Mutating a minibinder against a deazaflavin-dependent oxidoreductase

The target is a deazaflavin-dependent oxidoreductase of the nitroreductase family, from Actinomycetes.

Target sequence: MFGSPLVGVVNRLFVGLLGAPVLGRFARRGLTRIRYVGRRSGRTVETPVGYRRAGDEIVINVLAPDKKVWWRNFTGDGGPITLLDVDGGRAGYAVAHRDARGRVEVRVRLG

Starting binder sequence: QSLADLVKDPENRLLFDAIADAIANSLEEEGKRNSPLAKAIYAVYEEIAKKSGNHPFFVDMAKEFRDWMESQ

All structures and outcomes here are computed predictions rather than laboratory measurements.

Suppose the binder is mutated from A to L at position 20, where alanine only grazes target L63. What happens to binding?

Prediction: It likely improves. Leucine also just brushes L63, so the local contacts do not explain the gain. Elsewhere, binder I41 reaches target V22 and binder E64 forms a salt bridge with target K68. This design becomes the parent, the best so far and the basis for further mutation.

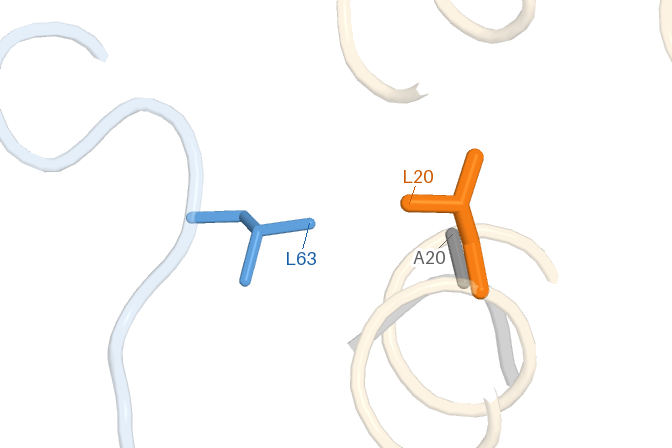
A to L at position 20 beside target L63, with the old side chain gray, the new one orange and the target blue. Dashes in these pictures mark polar contacts in a single prediction; the text counts only contacts that most of the models share.

What is the expected outcome of N to Y at position 25 with I to T at position 41? Binder N25 touches target Y51 and hydrogen-bonds to N61, while binder I41 rests against target F14 and V22.

Prediction: Probably diminished binding. Tyrosine spreads onto target G50, I60 and L63 and bonds to the backbone, but loses the hydrogen bond to the N61 side chain. Threonine keeps only F14. Either the lost bond or the reduced hydrophobic cover could be responsible. The parent stays.

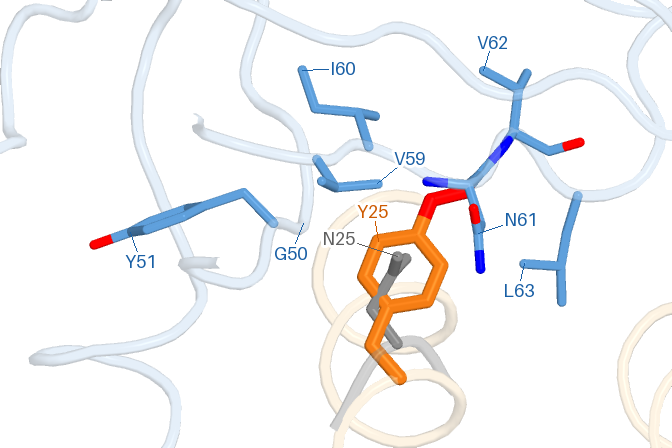
N to Y at position 25 among target G50, Y51, I60, N61 and L63.

What is the effect of E to K at position 29 with L to E at position 37? Binder E29 lies against target R52, and binder L37 skims target R25 and F26.

Prediction: Positive. Lysine still lies against R52, and glutamate makes no lasting target contact. Nearby, binder L15 and F16 pick up target V9 and L13, respectively, while some contacts near the binder's N terminus disappear. Neither mutation offers a clear explanation, and both pass into the new parent.

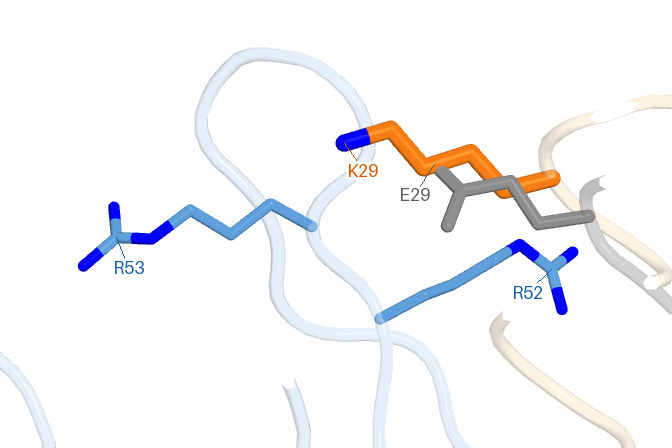
E to K at position 29 near target R52 and R53.

Does D to G at position 17 with E to K at position 47 make the binder bind better? Binder D17 touches target K68, while binder E47 has no consistent partner on the target.

Prediction: Yes, modelled binding goes up. The glycine backbone hydrogen-bonds to K68, and binder K47 stays free of the target. Removing the aspartate side chain may let K68 approach the helix backbone, though the two mutations are not tested separately. Both are carried forward.

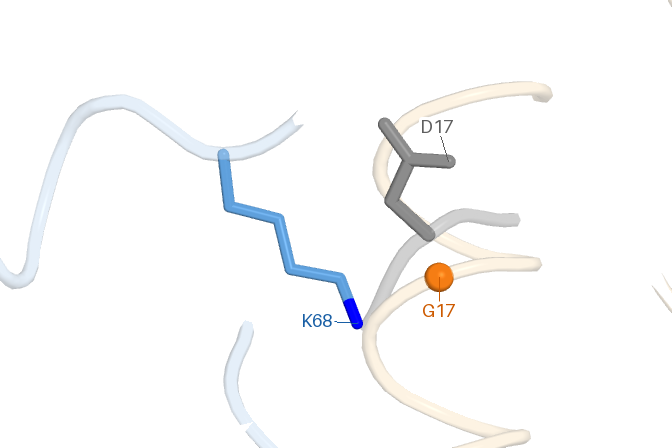
D to G at position 17 beside target K68.

Suppose V to A is introduced at position 44, where valine contacts target L23. What happens to binding?

Prediction: Probably little change. The binder settles into a different pose, with alanine against target F14, L17 and L18. One set of hydrophobic contacts seems to substitute for another. The parent is kept.

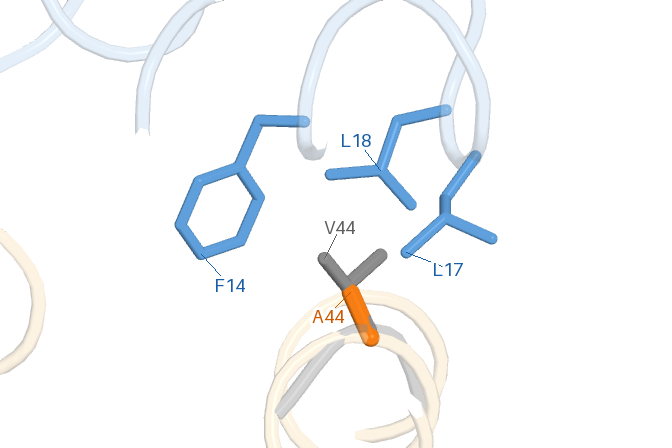
V to A at position 44 with target F14, L17 and L18, the old binder overlaid on the new pose.

What should we expect from L to P at position 27 with E to I at position 64? Binder L27 leans on target F26, and binder E64 touches target A64 and forms a salt bridge with K67.

Prediction: Probably much weaker binding. Proline loses F26, while isoleucine meets target L63 and A64 but cannot pair with K67. Proline lacks the backbone NH that a helix needs, so it may distort the binder's second helix, although the lost salt bridge could also matter. Neither mutation is kept.

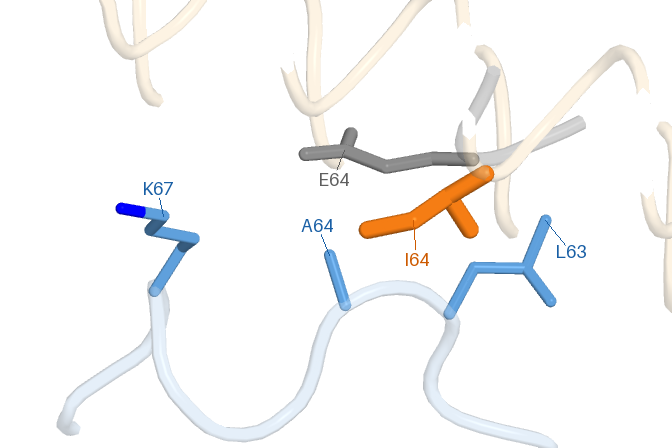
E to I at position 64 near target L63, A64 and K67.

Briefly, what is the effect of L to M at position 15, where leucine touches target V9 and P48?

Prediction: Strongly negative. Methionine keeps both contacts and adds target L6 and L13, while binder G17 loses its hydrogen bond to target K68. The longer, more flexible side chain may seat the helix less well; touching more residues need not mean a better fit. Leucine stays.

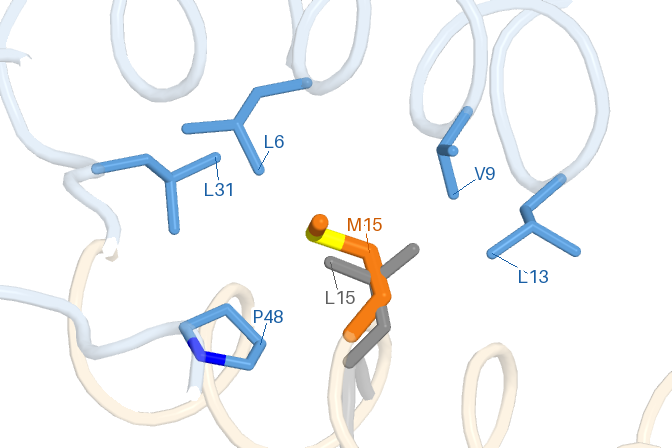
L to M at position 15 among target L6, V9, L13 and P48.

Is binding improved by L to W at position 3 with D to Q at position 21? Binder L3 touches target L18. Binder D21 sits against target G50 and V62, hydrogen-bonds to the L63 backbone and forms a salt bridge with K68.

Prediction: No, it is expected to be far worse. The pose moves, with tryptophan on target V9 and glutamine bonding to the backbone of target G50 and N61. A neutral amide cannot replace the salt bridge, which may remove an anchor, but the bulky tryptophan could share the blame. The parent is unchanged.

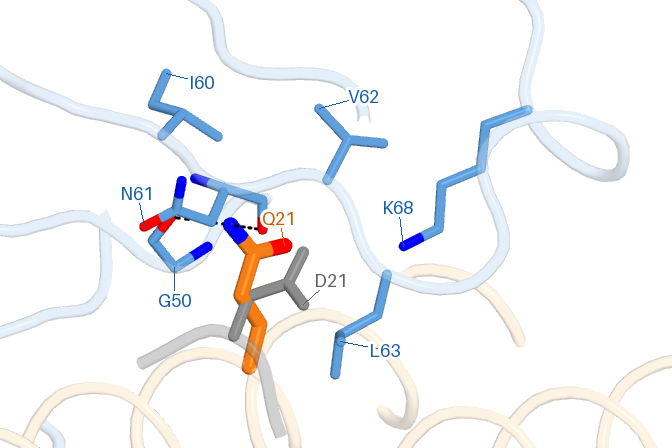
D to Q at position 21 among target G50, N61, L63 and K68.

Suppose the binder takes A to L at position 24, where alanine sits against target L63. How does binding respond?

Prediction: It probably weakens sharply. Leucine finds no partner beyond L63, and binder L3 and F16 both lose target L18. There is likely room for only a small side chain here, so alanine is retained.

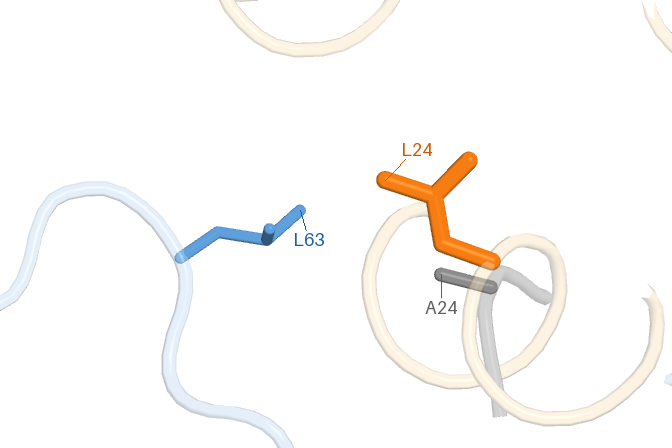
A to L at position 24 beside target L63.

What is the expected outcome of A to L at position 18 with R to E at position 33? Binder A18 nestles against target P48 and V49, while binder R33 lies near the similarly charged target R103.

Prediction: Probably greatly diminished binding. The binder cannot be placed reliably, so there are no new contacts to interpret. Reversing the charge ought to ease repulsion, which makes crowding by leucine the likelier cause, though it is not isolated. Both mutations are dropped.

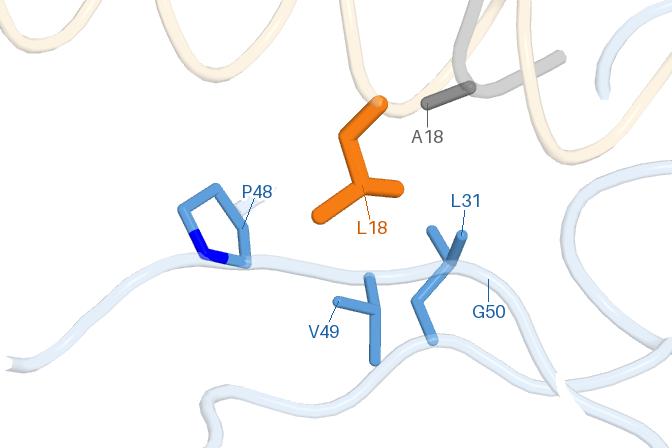
A to L at position 18 with target L31, P48, V49 and G50.

In short, what is the effect of L to K at position 20 with V to G at position 44? In the parent, binder L20 contacts target L63 and binder V44 contacts target L23.

Prediction: Strongly negative. In a shifted pose, lysine still reaches L63 but brings positive charge close to target K68, and glycine only brushes target L18. Repulsion, lost hydrophobic contact and a helix loosened by glycine could all contribute. The parent stands.

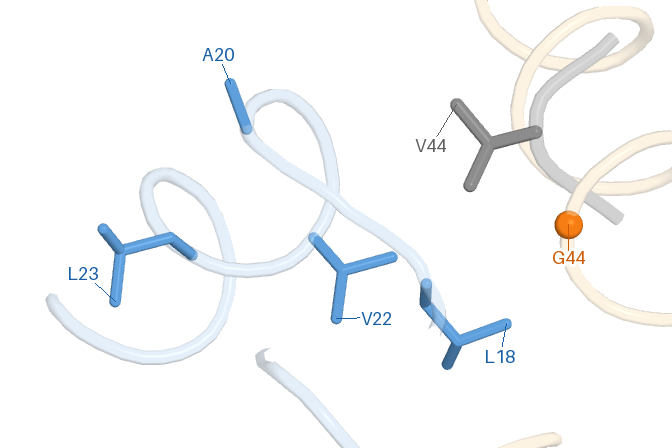
V to G at position 44 near target L18, A20, V22 and L23.

Does N to F at position 25 help binding? Binder N25 now fits among target Y51, R52, I60 and N61, hydrogen-bonding to R52 and the N61 backbone.

Prediction: No, computed binding is far worse. The ring lies against target R52, V59 and N61, but the hydrogen bonds vanish and the binder shifts. Together with the tyrosine design, this suggests that the site prefers a compact polar group to an aromatic ring. Asparagine stays.

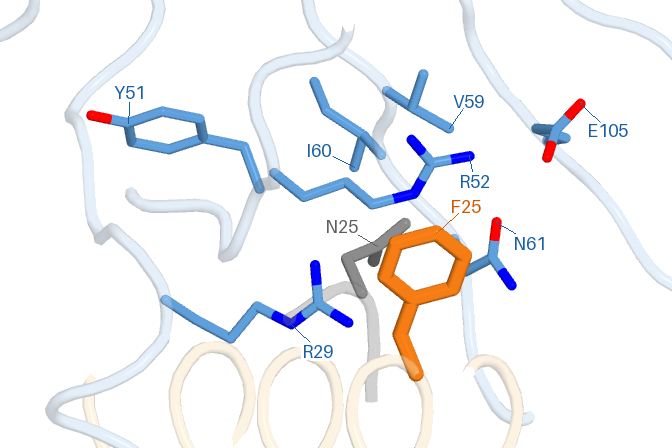
N to F at position 25 among target Y51, R52, V59, I60 and N61.

Suppose E to K at position 28 is combined with E to Q at position 64. Binder E28 touches target R52, and binder E64 touches target A64 and pairs with K67. What happens to binding?

Prediction: It probably weakens greatly. No dependable bound arrangement emerges. Both mutations remove a negative charge facing a positive target residue, and the lysine may repel R52, so poorer charge matching is a plausible cause. Neither is adopted.

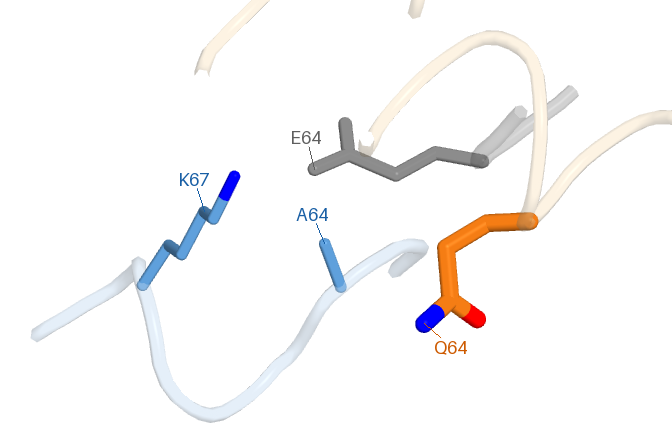
E to Q at position 64 with target A64 and K67, the variant overlaid on the parent's pose.

What is expected from K to L at position 32 with V to A at position 44? Binder K32, in a loop, has no stable target contact, and binder V44 touches target L23.

Prediction: Probably improved binding. Leucine reaches target F26, alanine keeps L23, and binder S26 gains a hydrogen bond to the backbone of target F26. Since the alanine alone changes little in the same parent, the gain likely depends on leucine covering the aromatic ring, perhaps with help from the alanine. This design becomes the parent.

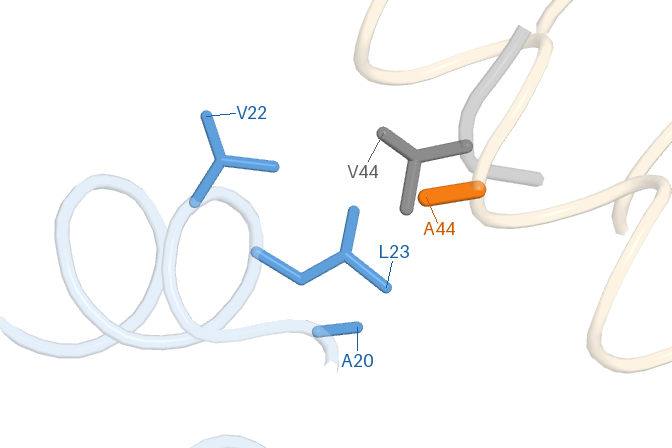
V to A at position 44 near target A20, V22 and L23.

What is the effect of A to G at position 22 with E to L at position 28? Binder A22 tucks against target A27, G30 and L31, and binder E28 touches target R52.

Prediction: Negative. Glycine makes only glancing contacts, leucine lies against target R52 and N61, and binder I19 loses target V10 and F14. The alanine methyl may fill a small hollow and steady the helix, though losing the acid near R52 could also hurt. The parent is retained.

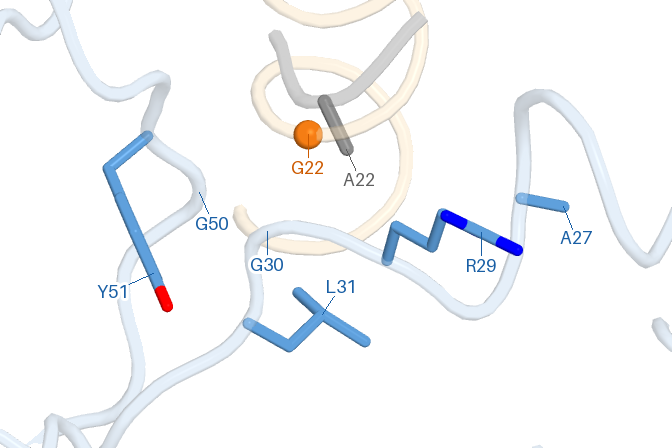
A to G at position 22 among target A27, R29, G30 and L31.

Does the binder gain from N to E at position 25 with Q to A at position 72? Binder N25 hydrogen-bonds to target R52 and the N61 backbone, while the backbone of binder Q72 bonds to target R103.

Prediction: No, modelled binding falls steeply. Glutamate keeps the same neighbours and forms a salt bridge with R52, and the alanine backbone bonds to target R101. These favorable-looking contacts do not explain the drop. Binder G17 loses its bond to target K68 and binder D21 leaves target V62, so the longer side chain may displace the helix, though an effect of position 72 cannot be excluded. Neither mutation is kept.

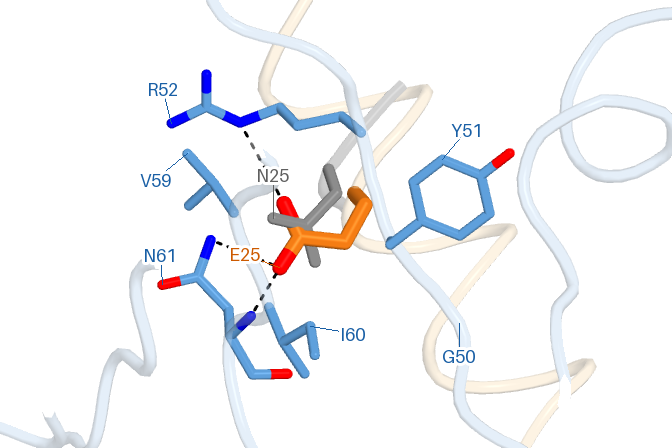
N to E at position 25 among target Y51, R52, I60 and N61.

Which design is best overall? It is the parent carrying G17, L20, K29, L32, E37, A44 and K47. It is predicted to bind far better than the starting binder, and its interface is modelled with confidence.

Its sequence is: QSLADLVKDPENRLLFGAILDAIANSLEKEGLRNSPEAKAIYAAYEKIAKKSGNHPFFVDMAKEFRDWMESQ

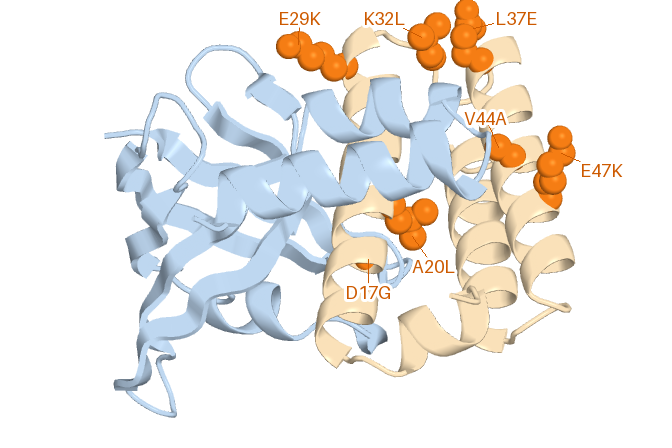
The whole final complex, with the target pale blue, the binder pale orange and the side chains that differ from the start as orange spheres.

What does this target want from a binder? The predictions favor a closely seated second helix with polar anchors. Binder D21 offers a short acid to target K68 and the L63 backbone, binder G17 offers its backbone to the same lysine, and binder N25 offers a compact amide to target R52 and N61. Alanine appears to suit the tight spaces at binder positions 18, 22 and 24, with the most direct evidence at 24.

Around this core, the predictions favor hydrophobic side chains: binder L15 on target P48, binder I19 on target V10, F14 and L31, and binder L20 on target L63. Binder I23, L27, L32 and I41 surround target F26, while binder position 44 accepts valine or alanine. Acids at binder positions 28 and 64 seem worth keeping near the target's basic residues, although they are only changed alongside other mutations.

The predictions argue against methionine at binder position 15, bulk at 24, and replacing N25 with a ring or, less certainly, a longer acid. Paired mutations also caution against bulk at 18, neutralizing D21, positive charge at 20 or 28, proline at 27, and glycine at 22 or 44.